Editing an antibody Fv against a helix-turn-helix transcriptional regulator

The target is a helix-turn-helix transcriptional regulator: MVFDLMELKLQRVKNGYTQKDMGKLLEISPSTYNKKENGETKISIEEFANIIDIFGLKDANIFFKQSVDKKQQKKGEI

The starting Fv, with heavy (HC) and light (LC) chains each numbered sequentially: VH: EVQLQQSGPELVKPGASVKMSCKASGYDFSLYPIHWNKQSHGKSLEWIGYIMAINGNTGYNHKFKGKATLTVDKSSSTAYMDVRTLTSEDSAVYYCGREKFGALDYWGQGTTLTVSS VL: DVLMTQTPLSLPVSLGDQASISCRSSQTLDFLLGVNLLEWYLQKPGQSPKLLIYKASKRFSGVPDRFSGSGSGTDFTLKISRVEAEDLGVYYCFQSFAYPLTFGGGTKLEIK

In silico complex, binder last:
């Protein structure tokens, strides 16, 4: 499974947050957030947990692309 | 300084409705969800639900669906909870709380609701 | 619903004692690789609850370092290394892992 950066952007836009808002919520610059959302820098485990919570979600499954064979199989890394 | 100022105590008759408020100050109201909790006298806290201040989306504890309705007014930085069809079992202190990363980091002072015949 | 069980229900102490409060969840609260979505609150008499600990072990701003949280998965502990009079009240654990969000039943810290 691969982390879906498009789903990250979709959830942010769907909830009405700008990249500036996300930066404020995560206590990073808007530029730093932009790089993470574009895949230029990594999202830490703690940052990801915070992002999931910002969107009001209680699982991370929508952010991982599923293989045809195994919908429950996850890559352990983010 | 982050503050949540709740509306004053309510004494109401069974069958009525009440709408209580939670006015936020000291932060950007639109960025943080508001949660509501119920505490019956001498008992633990019970989570009612949340509202996303940015877009008005809600989630409810199944026990409170149809009983409580959460709304926000971004222009006044105020969250509201409407509790309908009141019975004596609704008598409690109701708290609003601001969420940051799953935790309720700031709480209102509570609104006491007394439902009495 | 995730059941949160606190023990003890009442914890009488002398000032200066160490206090330890247990919280057990009916399912794991390990959301993501050791990030446990478990909070501790203190409700002093006549007051609203106040956040003490979030993500199982992180102290909220302004909370004295005599408070520490530990644990993972289903078993969590709040410790107070030296109880002061201002620490008296009811302690609640809270899981922010799964809807509906749920509190423990509370632990009353009181003077012997």
């Amino acid at each position: 499974m691969v982390f879906d950066l498009m789903e990250l952007k979709l959830q942010r836009v769907k909830n009405g947050y700008t990249q500036k808002d996300m930066g404020k919520l995560l206590e990073i610059s808007p530029s730093t957030y932009n790089k993470k959302e574009n895949g230029e820098t990594k999202i830490s485990i703690e940052e990801f947990a915070n992002i999931i919570d910002i969107f009001g979600l209680k699982d991370a499954n929508i952010f991982f692309k599923q293989s045809v064979d195994k919908k429950q199989q996850k890559k352990g890394e983010i | 300084e982050v503050q949540l100022q709740q509306s004053g105590p309510e004494l109401v008759k069974p069958g009525a409705s009440v709408k209580m408020s939670c006015k936020a100050s000291g932060y950007d109201f639109s960025l943080y969800p508001i949660h509501w909790n119920k505490q019956s006298h001498g008992k633990s806290l019970e989570w009612i639900g949340y509202i996303m201040a940015i877009n008005g989306n809600t989630g409810y504890n199944h026990k409170f669906k149809g009983k409580a309705t959460l709304t926000v007014d971004k222009s006044s930085s105020t969250a509201y909870m409407d509790v309908r069809t009141l019975t004596s079992e609704d008598s409690a202190v109701y708290y609003c709380g601001r969420e940051k990363f799953g935790a309720l980091d700031y709480w209102g002072q509570g609104t006491t609701l007394t439902v009495s015949s | 619903d995730v059941l949160m069980t606190q023990t003890p229900l009442s914890l009488p102490v002398s000032l200066g004692d160490q206090a330890s409060i247990s919280c057990r969840s009916s399912q794991t609260l390990d959301f993501l690789l050791g990030v446990n979505l478990l909070e501790w609150y203190l409700q002093k008499p006549g007051q609203s609850p106040k956040l003490l600990i979030y993500k199982a072990s992180k102290r909220f701003s302004g909370v004295p370092d005599r408070f520490s949280g530990s644990g993972s998965g289903t078993d969590f502990t709040l410790k107070i290394s030296r109880v002061e009079a201002e620490d008296l009240g009811v302690y609640y654990c809270f899981q922010s892992f799964a809807y509906p969000l749920t509190f423990g039943g509370g632990t009353k810290l009181e003077i012997k």

Nothing here is measured in a lab: the structures are predicted, and each effect is judged from the computed interface.

Step 1. Q: What happens on changing HC methionine 52 to glutamine, in CDR-H2? A: Computed binding goes up sharply, and this design becomes the incumbent. HC Met52 only grazes target Asn15, Tyr17 and Ile54, whereas glutamine hydrogen bonds to target Asn15 and the backbone of target Ile54. The side chains are similar in length, so the gain probably comes from placing an amide within reach of polar partners.

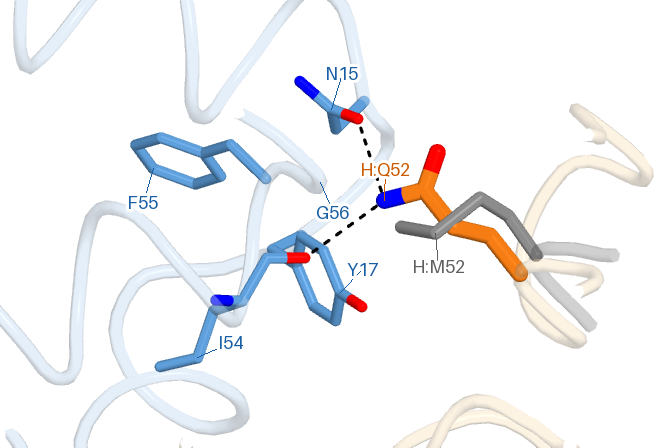
HC methionine 52 to glutamine, with the old side chain in gray, the new one in orange, and target residues including Asn15, Tyr17 and Ile54 in blue. Only one of the repeated predictions is pictured each time, with dashes for its possible hydrogen bonds; some don't hold up in repeat predictions, and the text doesn't count them.

Step 2. Q: How does HC leucine 31 to glycine, in CDR-H1, fare? A: It is a large predicted loss, and the incumbent stays. HC Leu31 rests against target Tyr17, Asp21, Lys24 and Leu25. The glycine variant cannot be placed reliably on the target, so its contacts are unknown. Removing the side chain presumably uncovers this patch and may also loosen the loop.

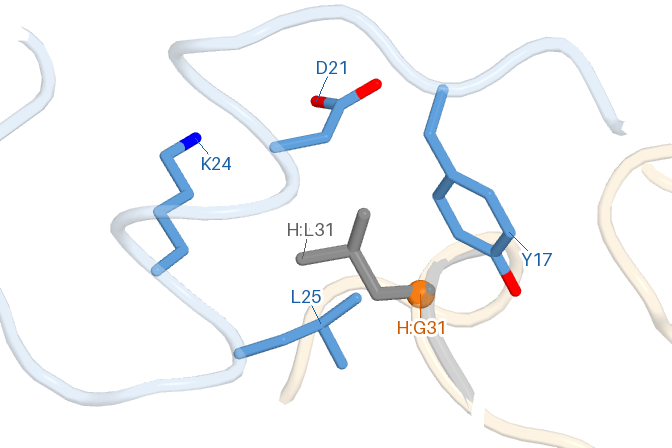
HC leucine 31 to glycine, overlaid on the earlier design's pose, with target Tyr17, Asp21, Lys24 and Leu25.

Step 3. Q: What about LC phenylalanine 31 to leucine, in CDR-L1? A: It ranks worse and is dropped. The ring lies against target Phe48, Ala49, Ile52 and Ala60, while leucine keeps only Ala49. Both side chains are hydrophobic, which suggests that this surface needs the breadth and reach of the ring.

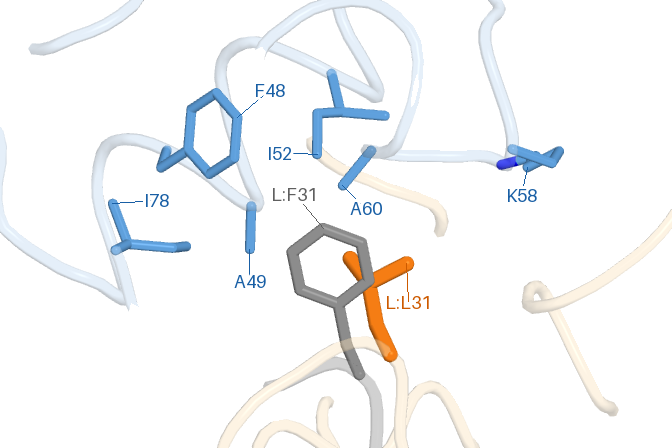
LC phenylalanine 31 to leucine, with target residues including Phe48, Ala49, Ile52 and Ala60.

Step 4. Q: In CDR-H3, what follows from HC phenylalanine 101 to tyrosine? A: The edit is predicted to be harmless, but it brings no gain and is not kept. HC Phe101 nestles against target Leu25, Leu26, Asn50 and Ile54. Tyrosine still packs against Asn50 and hydrogen bonds to the backbone of Leu25. The new bond may make up for the reduced hydrophobic contact.

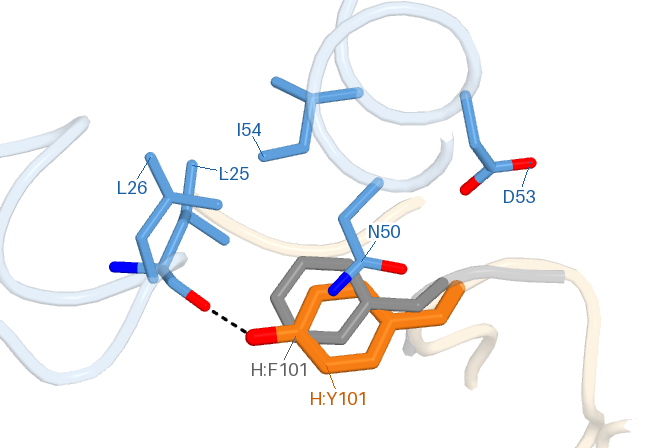
HC phenylalanine 101 to tyrosine, with target Leu25, Leu26, Asn50, Asp53 and Ile54.

Step 5. Q: And HC phenylalanine 101 to histidine? A: Computed binding goes down, so phenylalanine stays. Of the ring's target partners, histidine retains only Asn50. HC Gly102 also loses its backbone hydrogen bond to target Asp53, although HC Tyr50 gains contact with target Gly56. A smaller, more polar ring seems a poorer match for this largely hydrophobic site.

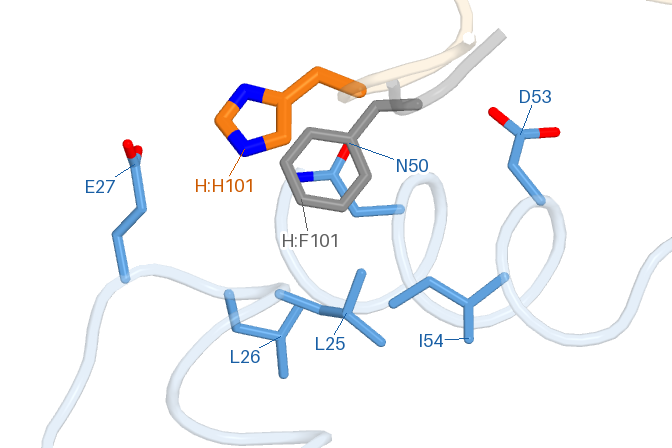
HC phenylalanine 101 to histidine, with target residues including Leu25, Leu26, Asn50 and Ile54.

Step 6. Q: What does LC phenylalanine 97 to tryptophan do in CDR-L3? A: It is predicted to be very harmful and is discarded. Either ring makes only glancing contact with target Lys58. Elsewhere, LC Val35 gains contact with target Ala49, HC Phe101 loses target Leu26, and LC Tyr99 loses its hydrogen bond to the backbone of target Gly56. The larger ring may crowd its surroundings, but its own target contacts do not explain the result.

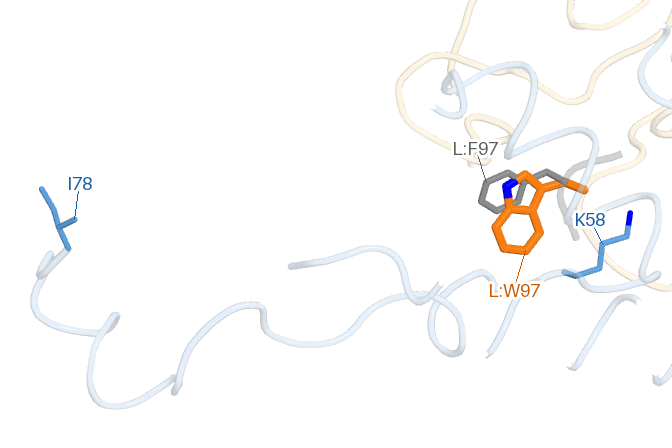
LC phenylalanine 97 to tryptophan, with target Lys58 and Ile78.

Step 7. Q: Next door, how does LC serine 96 to glutamate turn out? A: It ranks far worse, and serine stays. The backbone hydrogen bond to target Lys58 survives, and glutamate adds a salt bridge to that lysine. However, it also brings negative charge close to target Asp53, and LC Leu32 loses contact with target Phe48. Repulsion, added bulk or both could outweigh the salt bridge.

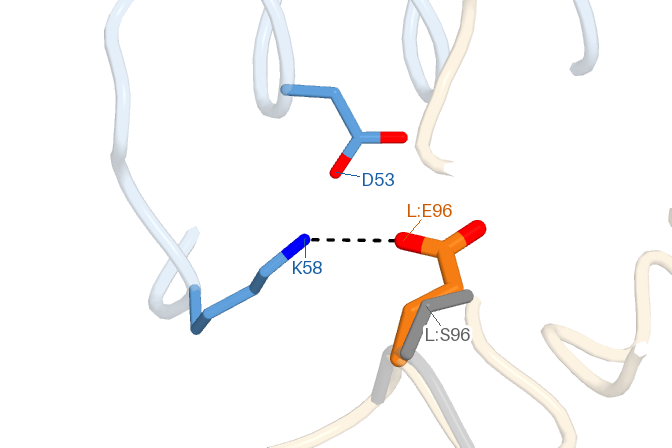
LC serine 96 to glutamate, with target Asp53 and Lys58.

Step 8. Q: What comes of LC leucine 101 to valine, also in CDR-L3? A: Computed binding is essentially unchanged, and the incumbent stands. Both residues merely brush target Lys58, so the shorter side chain has little contact to give up. LC Tyr99 loses its hydrogen bond to the backbone of target Gly56, which suggests that this bond is dispensable.

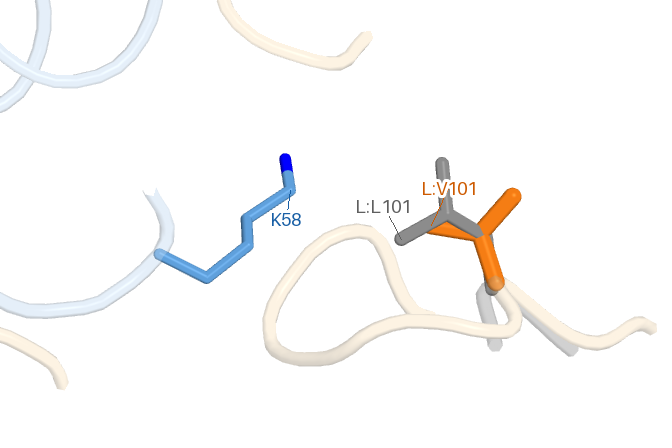
LC leucine 101 to valine, with target Lys58.

Step 9. Q: How does LC phenylalanine 97 to valine compare? A: It is predicted to be helpful and joins the incumbent. Valine, like phenylalanine, hardly reaches target Lys58. LC Val35 gains target Ala49, while HC Phe101 loses target Leu26 and LC Tyr99 loses its bond to target Gly56. The same shifts accompany tryptophan in step 6, so they cannot explain the opposite outcomes. The trend across all three residues suggests that a smaller side chain lets this loop sit more comfortably.

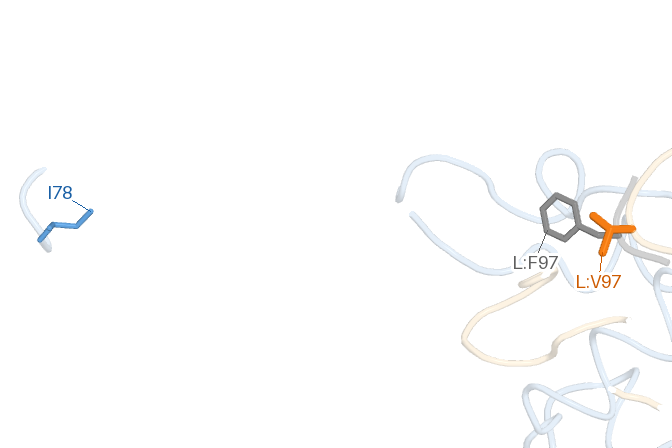
LC phenylalanine 97 to valine, with target Ile78.

Step 10. Q: Back in CDR-H3, what is the effect of HC phenylalanine 101 to arginine? A: It is computed to be strongly unfavorable and is rejected. In this incumbent, HC Phe101 packs against target Asn50 and Ile54, and its backbone hydrogen bonds to target Asp53. Arginine keeps Asn50, forms a salt bridge with target Glu27 and bonds to the backbone of target Leu26, but gives up Ile54 and Asp53. The new polar contacts apparently cannot replace a well-seated aromatic ring.

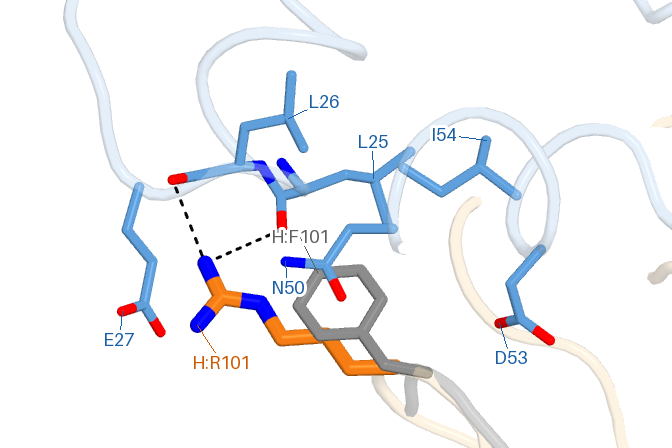
HC phenylalanine 101 to arginine, with target residues including Leu26, Glu27, Asn50, Asp53 and Ile54.

Step 11. Q: Where does LC valine 35 to isoleucine, in CDR-L1, leave the design? A: It ranks about the same, and valine is retained. Valine touches target Ala49, and isoleucine reaches target Ile45 and Glu46 as well. There seems to be room for the extra carbon, but a wider contact does not by itself bring a predicted gain.

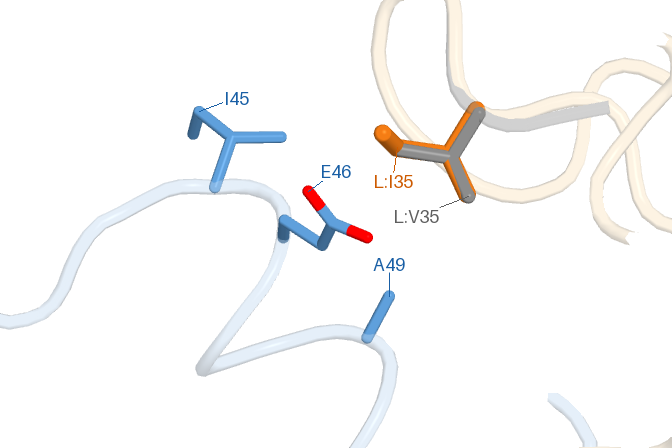
LC valine 35 to isoleucine, with target Ile45, Glu46 and Ala49.

Step 12. Q: What about HC glutamate 99 to asparagine, in CDR-H3? A: Computed binding goes up, and the edit is carried forward. HC Glu99 holds a negative charge near target Asp53, whereas neutral asparagine hydrogen bonds to it. Turning repulsion into attraction is the likely reason. Elsewhere, HC Asp28 gains a salt bridge with target Lys24, HC Phe101 regains target Leu26, and LC Tyr99 recovers its bond to target Gly56, while HC Leu31 loses target Tyr17.

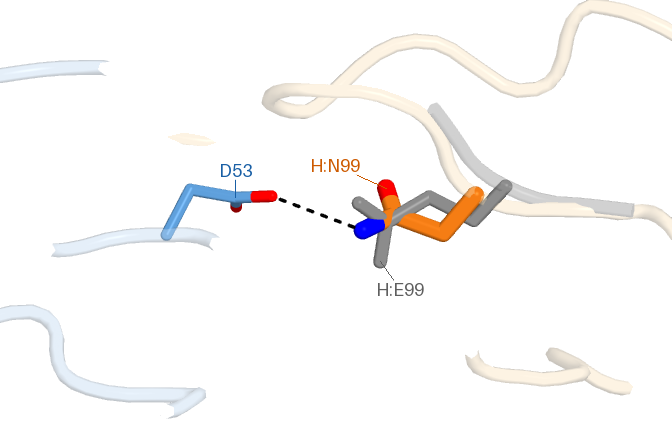
HC glutamate 99 to asparagine, with target Asp53.

Step 13. Q: How does the design respond to LC leucine 33 to proline, in CDR-L1? A: The edit is predicted to be harmless, with no gain, so leucine remains. LC Leu33 lies against target Met1 and Ile45, while proline only skims Ile45. That packing appears to contribute little, and the loop seems to tolerate proline's restricted backbone.

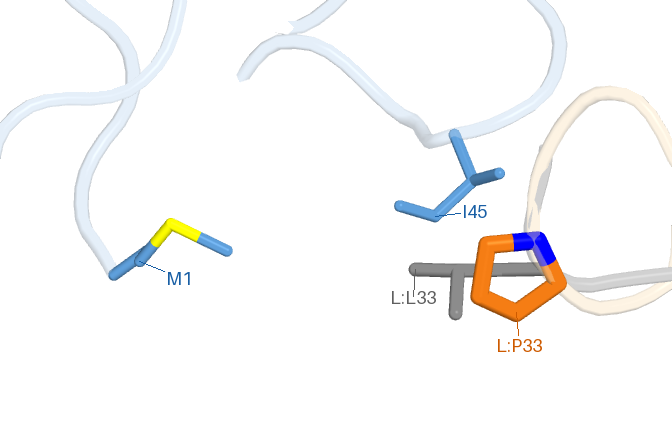
LC leucine 33 to proline, with target Met1 and Ile45.

Step 14. Q: With HC Asn99 now in place, what does HC phenylalanine 101 to arginine do? A: It is again a large predicted loss and is not kept. Arginine holds on to target Asn50 and pairs with target Glu27, but loses the packing against target Leu26 and Ile54 and the backbone bond to target Asp53. HC Asp28 also parts from target Lys24, HC Leu31 from target Leu25, and LC Val35 from target Ala49. The same outcome in two backgrounds points to a mismatch between arginine and the site itself.

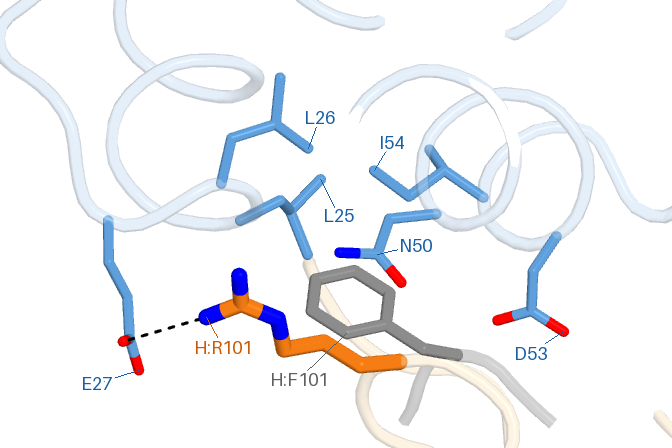
HC phenylalanine 101 to arginine, with target Leu25, Leu26, Glu27, Asn50, Asp53 and Ile54.

Step 15. Q: What follows from HC tyrosine 32 to alanine, in CDR-H1? A: Computed binding goes down steeply, and tyrosine stays. HC Tyr32 leans on target Leu25, while alanine has no lasting contact with the target. HC Asp28 loses its salt bridge to target Lys24 and HC Ile54 loses target Gly16, although HC Leu31 regains target Tyr17. The ring may both cover the target leucine and brace the neighboring binder residues.

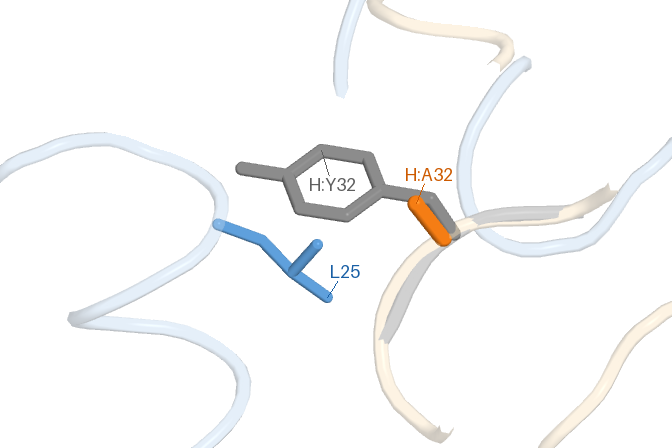
HC tyrosine 32 to alanine, with target Leu25.

Step 16. Q: How does LC serine 96 to leucine fare? A: It is computed to be highly unfavorable and is dropped. The backbone bond to target Lys58 persists. HC Phe101 loses its backbone bond to target Asp53 but gains contact with target Leu25, and HC Gln52 regains a bond to target Asn15. Since charged glutamate and nonpolar leucine both rank far worse than serine, limited room is the simplest shared explanation.

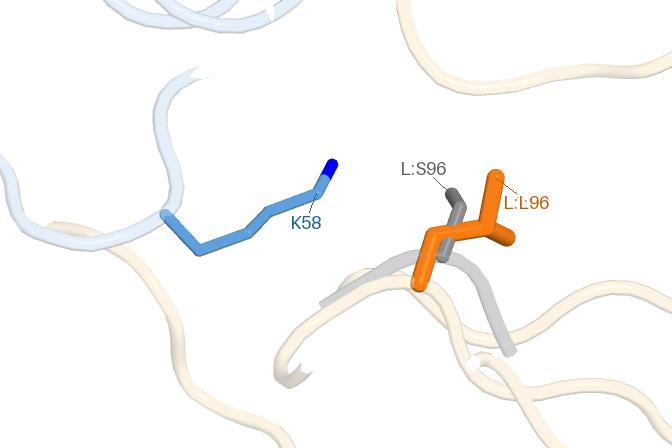
LC serine 96 to leucine, with target Lys58.

Step 17. Q: What is the effect of LC lysine 58 to glutamate, in CDR-L2? A: It is predicted to be harmful, and the incumbent is unchanged. LC Lys58 forms a salt bridge with target Glu46, whereas glutamate finds no stable partner on the target. Reversing the charge probably costs a useful attraction to this acidic spot.

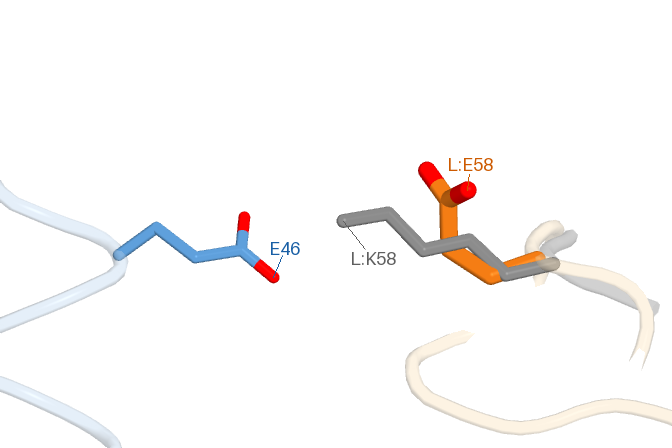
LC lysine 58 to glutamate, with target Glu46.

The best design carries HC methionine 52 to glutamine, LC phenylalanine 97 to valine and HC glutamate 99 to asparagine. It ranks far better than the start, and its interface is predicted with confidence.

Its sequence is: VH: EVQLQQSGPELVKPGASVKMSCKASGYDFSLYPIHWNKQSHGKSLEWIGYIQAINGNTGYNHKFKGKATLTVDKSSSTAYMDVRTLTSEDSAVYYCGRNKFGALDYWGQGTTLTVSS VL: DVLMTQTPLSLPVSLGDQASISCRSSQTLDFLLGVNLLEWYLQKPGQSPKLLIYKASKRFSGVPDRFSGSGSGTDFTLKISRVEAEDLGVYYCFQSVAYPLTFGGGTKLEIK

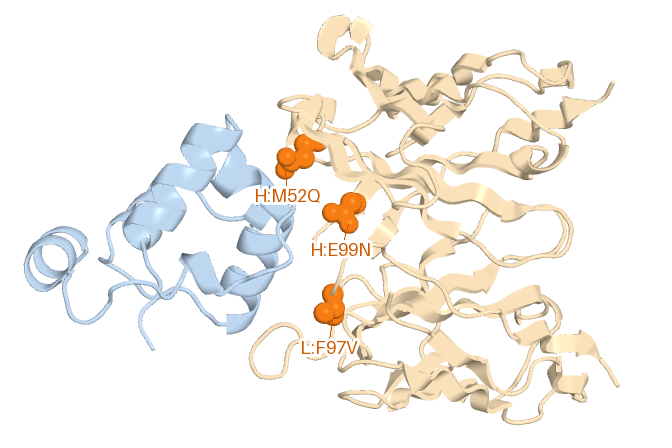
The whole final complex, with the target in pale blue, the binder in pale orange and the side chains that differ from the start as orange spheres.

What does this target want from a binder? The predictions favor substantial, largely hydrophobic side chains on two patches. Around target Leu25, Leu26 and Ile54, these are HC Leu31, HC Tyr32 and a six-membered aromatic ring at HC 101, either phenylalanine or tyrosine. Around target Ala49 and Ile52, phenylalanine at LC 31 is preferred to leucine.

Beside those patches, the predictions favor matched polar groups: glutamine at HC 52 for the backbone of target Ile54, neutral asparagine at HC 99 for target Asp53, and a positive charge at LC 58 for target Glu46. In CDR-L3 they favor compact residues, with serine at LC 96 and valine at LC 97. LC 33, 35 and 101 each tolerate the one replacement tried.

The modelled results argue against stripping the side chains from HC 31 or 32, enlarging LC 96 or 97, placing acidic groups near target Asp53 or Glu46, and putting histidine or arginine at HC 101. At both HC 101 and LC 96, an edit that adds a salt bridge still brings a large predicted loss, so a good fit appears to matter more there than a new charge pair.